The target was kinesin light chain from Rotaria sordida, possibly a single domain of it.

Target sequence: MGEYSKALSSYERSLEIRKIALPPNHPDLAGSYNNIGSVYDNMDEYSKALSSYERSLEIRKIALPPNHPDFAQSYNNIGIVYNNMGEYSKALSSYERSLKIRKIALPSNHPDLATSYNNIGVVYYNMGEYSKALSFLEKAHEIDRKTLPPNHPHIAQSKRNIDNVKKKM

Starting minibinder: SYNGNVNAEERRERKIRMYTNALEDIEEMKEYFREALERLKSSGDDEATKEQIELIKEELEELEEMREHIEKALEKAKQ

Here is the predicted structure of the unmutated complex.
Amino acid sequence: MGEYSKALSSYERSLEIRKIALPPNHPDLAGSYNNIGSVYDNMDEYSKALSSYERSLEIRKIALPPNHPDFAQSYNNIGIVYNNMGEYSKALSSYERSLKIRKIALPSNHPDLATSYNNIGVVYYNMGEYSKALSFLEKAHEIDRKTLPPNHPHIAQSKRNIDNVKKKM
Amino acid sequence: SYNGNVNAEERRERKIRMYTNALEDIEEMKEYFREALERLKSSGDDEATKEQIELIKEELEELEEMREHIEKALEKAKQ
Repeated sequence: MGEYSKALSSYERSLEIRKIALPPNHPDLAGSYNNIGSVYDNMDEYSKALSSYERSLEIRKIALPPNHPDFAQSYNNIGIVYNNMGEYSKALSSYERSLKIRKIALPSNHPDLATSYNNIGVVYYNMGEYSKALSFLEKAHEIDRKTLPPNHPHIAQSKRNIDNVKKKM
Repeated sequence: SYNGNVNAEERRERKIRMYTNALEDIEEMKEYFREALERLKSSGDDEATKEQIELIKEELEELEEMREHIEKALEKAKQ
């Protein structure tokens, strides 16, 4: 679809303007590379997505203090790409770094923690590690059940993921 | 392996954020070019300045076309 091509063109134009207007490691440049990475991820261009996300992370490491929440975003996005590529060990490493930061920064029932637990559970499911997958998926579902309206799509999704794992066990 | 059924809602939400962020960037770029246009209009009366003004107007038109396309994509993704 030409929709992704338009989004990519928009982000690339924005990056070029920002490169002219901003110093070389400004956090907004990292935002631009993250946005470009998300378009490539949606296009299933995983190698390009990963390259863009890693460039974003590189800038963030220079520009931001340790454990800044944007690191959790970066590691989560890298983990998604690695999972889609079938690189499950790398996906787990990235997701666990993201989870560590979120546990420091957020209350234990925060929805972003549910996202982290779900993503780790999905990777374990894809690896055939169903007992571990179930453990993490149940943590995600418990947060969703306690914090979201009963008809929220995340509740249906987390329940479905748990049911799928149980069928494999 | 990973598929849309397992993480469909997160994939949808990421797509929505992607288009929303693109629309925000387009508005920032429009502001940048509008300010440049106003500076040129107040300073220029020679032919080179007139050419720059027309190029910026063309950029603003292209950005509005991109905005409209991305807005439709965002609305579709929200369905």

Every structure and binding outcome described here was predicted by computer, not measured.

The first mutant, Ile26Phe, was predicted to push binding sharply downward from the starting design, our initial incumbent. Ile26, in the binder's first helix, had rested against target Ser10. The mutant could not be placed reliably on the target, perhaps because the ring needed more room than this spot offered.

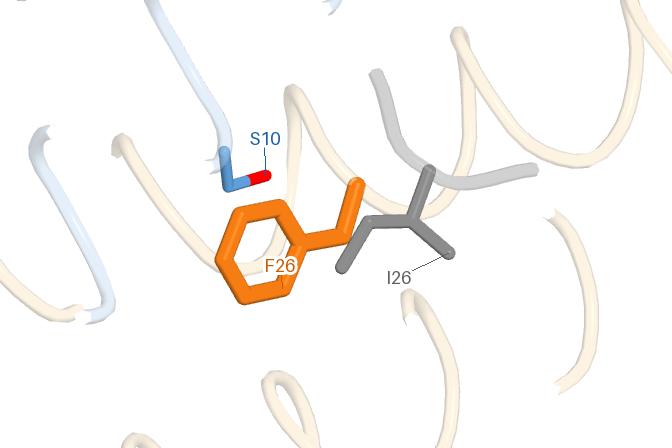
Ile26Phe beside target Ser10, with the old side chain gray, the new one orange and target residues blue. Each close-up shows one of several predicted models, with close polar atoms joined by dashes; the text follows the consensus of the predictions, so the two can differ.

Against the incumbent, Glu13Ser was judged a weaker predicted binder. The first-helix glutamate had hydrogen-bonded to target His154, whereas serine, probably too short, made no lasting contact. Binder Glu9 also lost its backbone hydrogen bond to target Gln157.

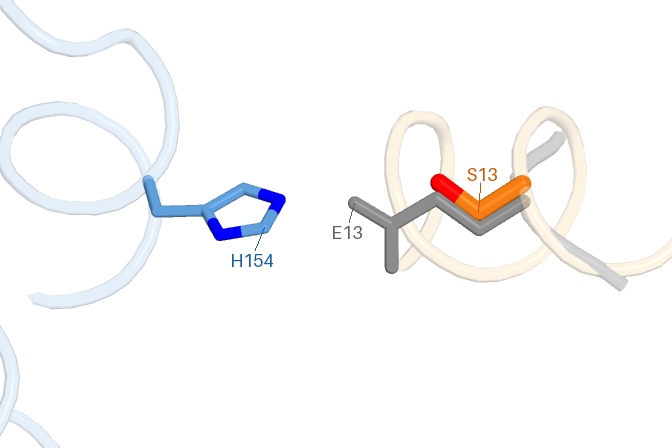
Glu13Ser with target His154.

Arg14Glu rendered the modelled binder far less sticky. Arg14 had formed a salt bridge with target Asp41 and leaned on Ile80. Reversing its charge presumably turned attraction into repulsion, and no dependable complex emerged.

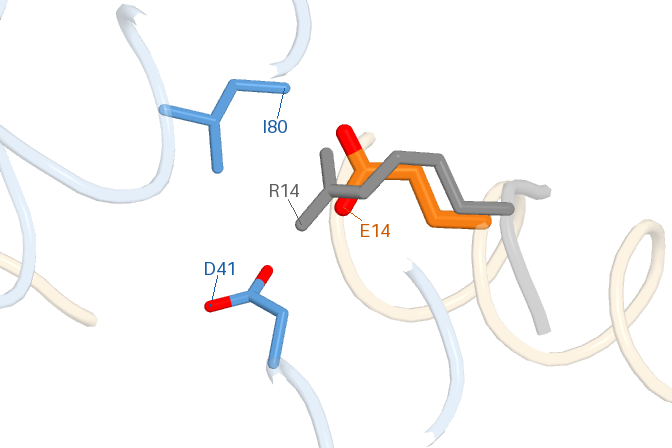
Arg14Glu with target Asp41 and Ile80.

Ile70Lys, in the second helix, was likely a major setback. Isoleucine had packed against target Lys6, and the mutant's binding position was uncertain. A lysine's hydrocarbon stem can welcome a nonpolar partner while its charged tip repels another lysine, which may explain the result.

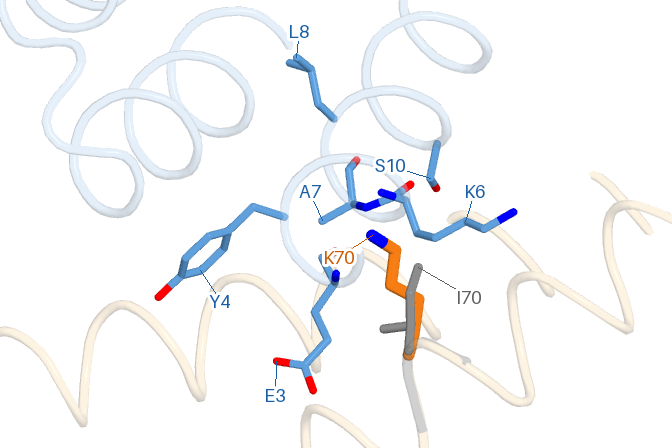
Ile70Lys laid onto the earlier design's pose, near target Glu3, Lys6 and Ala7.

Asp25Ala drove predicted binding steeply down, leaving no trustworthy arrangement. This first-helix aspartate had packed against target Tyr11 and Ser14, hydrogen-bonded to Ser14 and paired with Arg18. Alanine's methyl group could supply neither polar interaction.

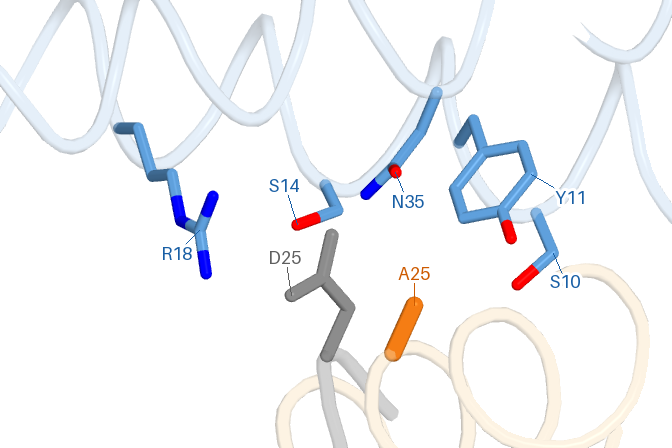
Asp25Ala with target Tyr11, Ser14 and Arg18.

The Tyr32Leu + Lys76Met mutant was judged worse than the incumbent in predicted binding. Tyr32 had lain against target Ile17, which leucine only grazed. On the second helix, methionine gave up Lys76's faint contact with target Glu3, and binder Met66 lost its packing on target Ser9. Neither substitution could be blamed alone.

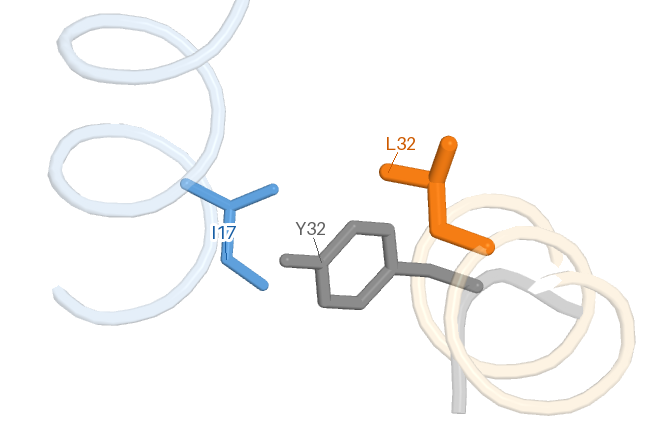
Tyr32Leu with target Ile17.

Ala22Gln left the binder much less sticky in the model. Ala22 had sat against target Tyr11, hydrogen-bonding to it through the backbone. No convincing complex was found with glutamine, suggesting that this close approach of the first helix required a small side chain.

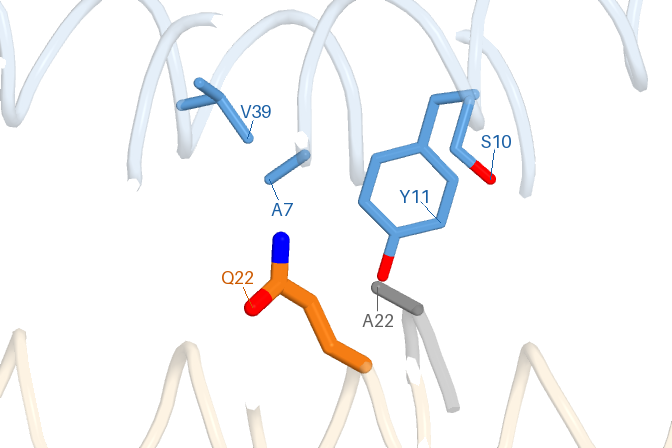
Ala22Gln with target Ala7, Ser10, Tyr11 and Val39.

Val6Met was a likely improvement and became the incumbent. Near the start of the first helix, valine had packed only against target Asn161, with a backbone hydrogen bond to the same residue. Methionine kept both interactions and also reached target Val122 and Tyr125. Its longer, flexible side chain probably covered nonpolar surface beyond valine's reach.

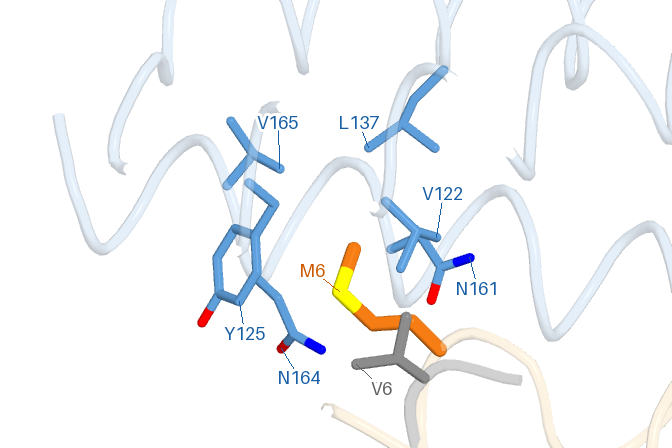
Val6Met with target Val122, Tyr125 and Asn161.

Asn5Glu + His69Thr moved predicted binding upward, and both were carried forward. Locally, little changed: binder position 5 still brushed target Gln157 and Asn161, and position 69, in the second helix, still packed on target Lys6.

Elsewhere, binder Met6 gained a backbone hydrogen bond to target Asn118. Binder Glu10 traded its hydrogen bond with target Gln157 for one with Asn76 and settled against Thr115, while binder Tyr19 lost its packing on target Ala7. This resettling may have helped, but neither substitution could be credited separately.

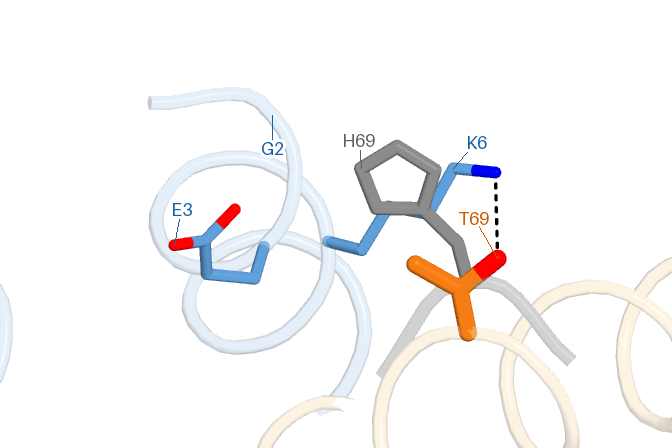
His69Thr with target Gly2, Glu3 and Lys6.

Set against the new incumbent, Lys76Arg was judged equivalent in predicted binding and was not kept. The second-helix lysine had no persistent partner, whereas arginine formed a salt bridge with target Glu3. Binder Ile70 also gained packing on target Ala7. Charge pairs at the rim of an interface compete with water, which may be why this one bought so little.

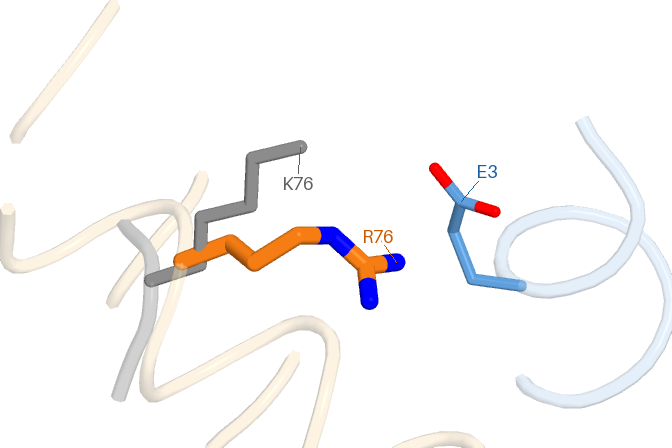
Lys76Arg with target Glu3.

Tyr19Phe made the modelled binder stickier and took over as incumbent. At this point, the first-helix tyrosine packed only on target Glu3. Phenylalanine contacted Glu3, Tyr4 and Ala7, although binder Lys15 lost its packing on Tyr4. Removing the hydroxyl perhaps let the ring settle more readily, though tyrosine had reached all three residues in the starting design.

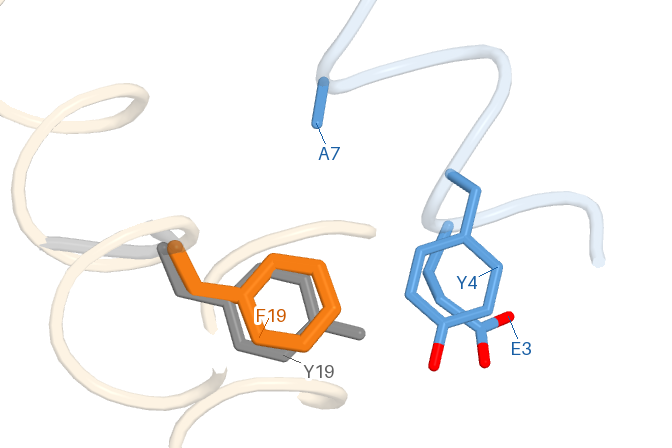
Tyr19Phe with target Glu3, Tyr4 and Ala7.

Tyr2Leu was likely a wash, so the incumbent stayed. At the binder's N-terminal tip, tyrosine had only skimmed target Tyr125, while leucine packed against Tyr125 and Asn164. The added contacts did not explain the unchanged outcome.

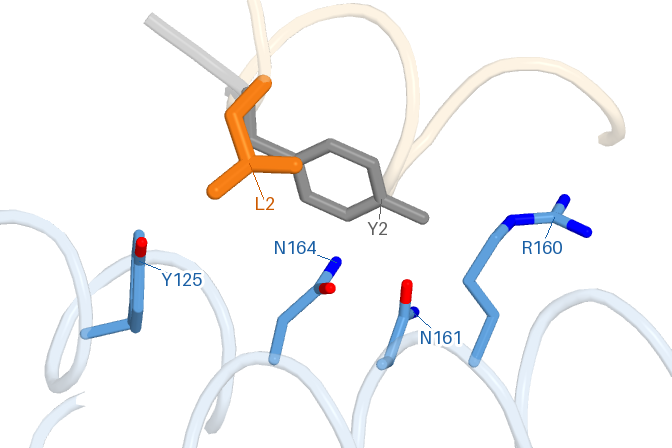
Tyr2Leu with target Tyr125 and Asn164.

Arg14Tyr sent predicted binding far downward. In the incumbent, Arg14 paired with target Asp41, hydrogen-bonded to Tyr53 and Asn77, and packed on Ile80. Tyrosine held no stable contact, and the binder sat differently on the target. Since both an acid and a neutral ring fared badly here, arginine's positive charge and multiple hydrogen-bond donors seemed important.

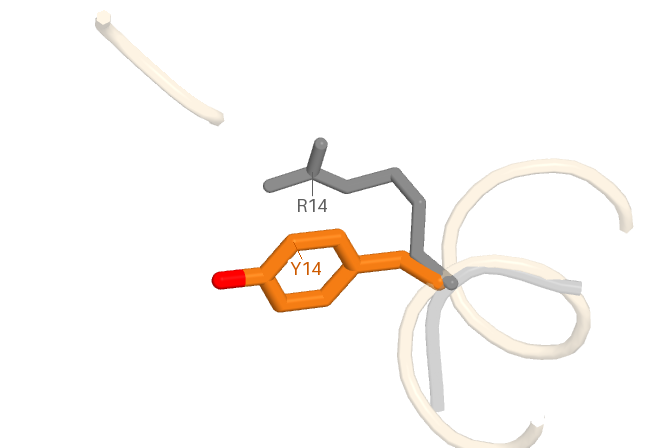
Arg14Tyr with the old binder laid onto the new pose, and no target residue close enough to be drawn.

Compared with the incumbent, Phe19Leu was predicted to bind worse. Leucine retained target Glu3 but lost Tyr4 and Ala7. Binder Lys15 picked up packing on Glu3 and Tyr4 and a salt bridge to Glu3, yet backbone hydrogen bonds disappeared from binder Met6 to target Asn118 and from binder Ala8 and Glu9 to target Gln157. A broad ring apparently seated the helix better than a smaller hydrophobe did.

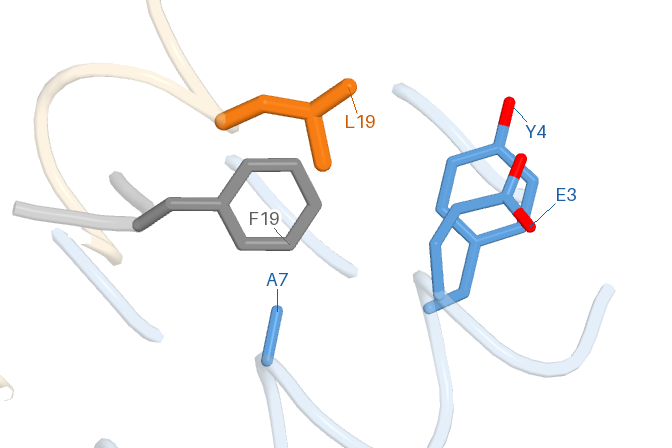
Phe19Leu with target Glu3, Tyr4 and Ala7.

Asp25Ala, now made in the current incumbent, rendered the modelled binder less sticky. Alanine merely brushed target Ser10, Tyr11 and Ser14, forfeiting the Ser14 hydrogen bond and Arg18 salt bridge. Binder Met6 lost its bond to target Asn118, and binder Glu10 its packing on target Thr115. The penalty was milder than before, possibly because the accumulated substitutions helped hold the complex together.

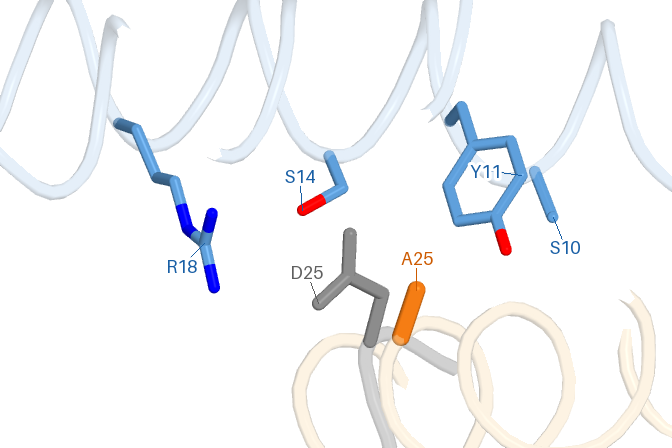
Asp25Ala with target Ser10, Tyr11, Ser14 and Arg18.

Glu24Asp + Glu65Asp likely made no real difference and was not retained. Both substitutions shortened an acidic side chain that had no regular target partner. Asp24, in the first helix, still had none, while Asp65, in the second, paired with target Lys6. Once again, an added salt bridge brought no evident gain.

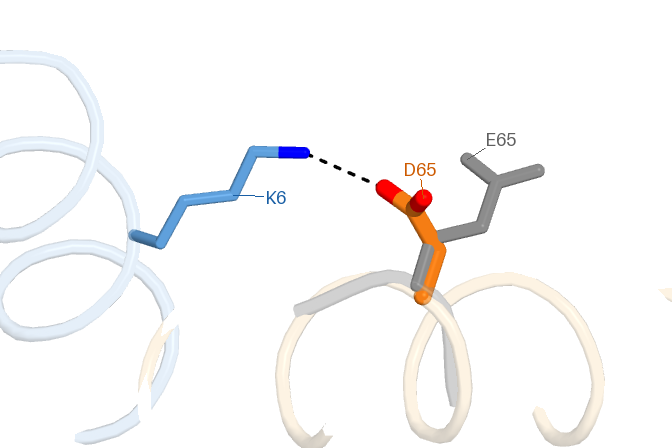
Glu65Asp with target Lys6.

Met6Arg pushed predicted binding a long way down. Arginine packed on target Asn118 and paired with Asp144, abandoning methionine's packing on Val122, Tyr125 and Asn161 and both backbone hydrogen bonds. Binder Tyr2 and Glu5 gained contacts, but binder Ala8 lost its bond to target Gln157, and binder Glu9 came away from target Pro153 and His154. The charge may have drawn the side chain off its nonpolar patch, unsettling this end of the helix.

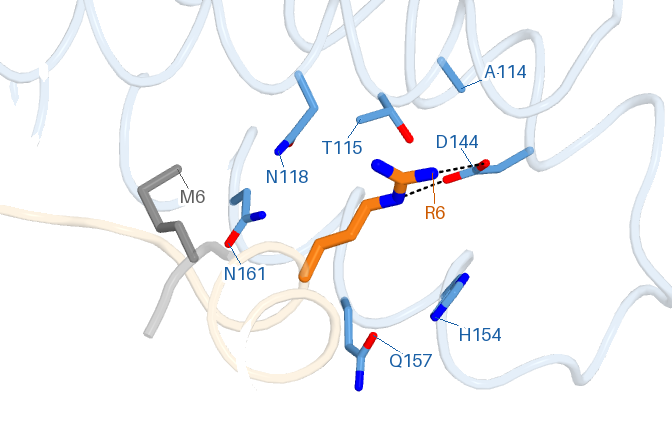
Met6Arg with the old binder laid onto the new pose, near target Asn118, Asp144 and Asn161.

The Tyr2Phe + Phe19Val mutant was judged far worse than the incumbent in predicted binding. Phe2 skimmed target Tyr125 just as tyrosine had. Val19 lost the ring's packing on target Glu3, Tyr4 and Ala7, and binder Lys15 lost its hydrogen bond to Tyr4. The leucine result made position 19 the likelier cause, although valine was never tried alone.

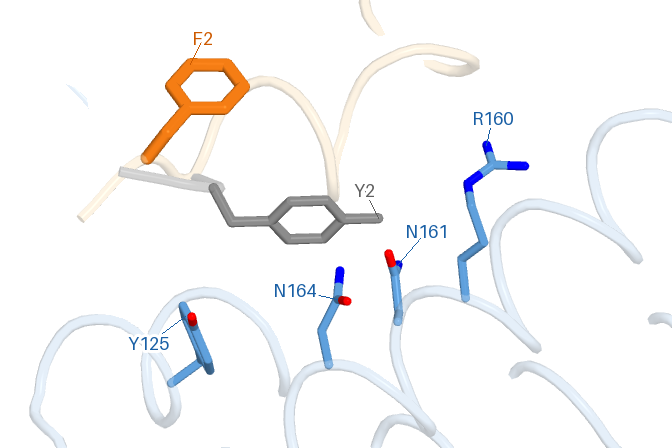
Tyr2Phe with target Tyr125 and Asn161.

The best design therefore carried Asn5Glu + Val6Met + Tyr19Phe + His69Thr. It was predicted to bind far better than the starting design, with a confidently modelled interface.

Final sequence: SYNGEMNAEERRERKIRMFTNALEDIEEMKEYFREALERLKSSGDDEATKEQIELIKEELEELEEMRETIEKALEKAKQ

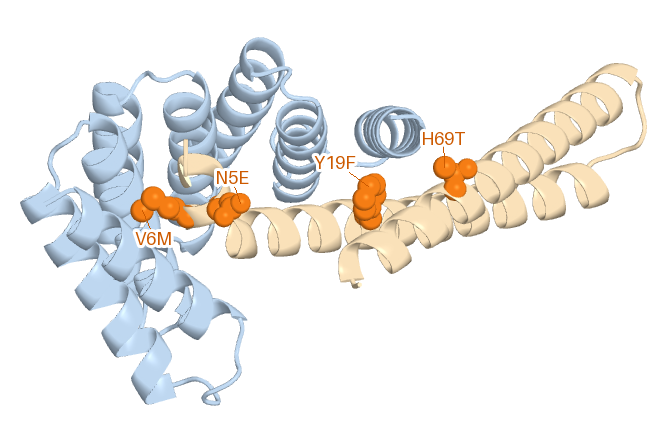
The whole final complex, with the target pale blue, the binder pale orange and side chains that differ from the start as orange spheres.

For this target, the predictions favored a first helix combining fitted nonpolar side chains with specific polar ones. Binder position 6 did best with methionine against target Val122 and Tyr125, and position 19 with phenylalanine against target Glu3, Tyr4 and Ala7. Position 22 favored a small residue beside target Tyr11, while isoleucines at 26 and 70 suited target Ser10 and Lys6. The polar anchors were binder Arg14 at target Asp41, Tyr53 and Asn77, binder Asp25 at target Ser14 and Arg18, and binder Glu13 at target His154.

The predictions argued against removing those anchors, adding bulk at binder positions 22 or 26, shrinking the side chain at 19, or placing a positive charge at 6 or 70. Extra salt bridges from positions 65 and 76, like extra packing from position 2, offered no clear predicted benefit.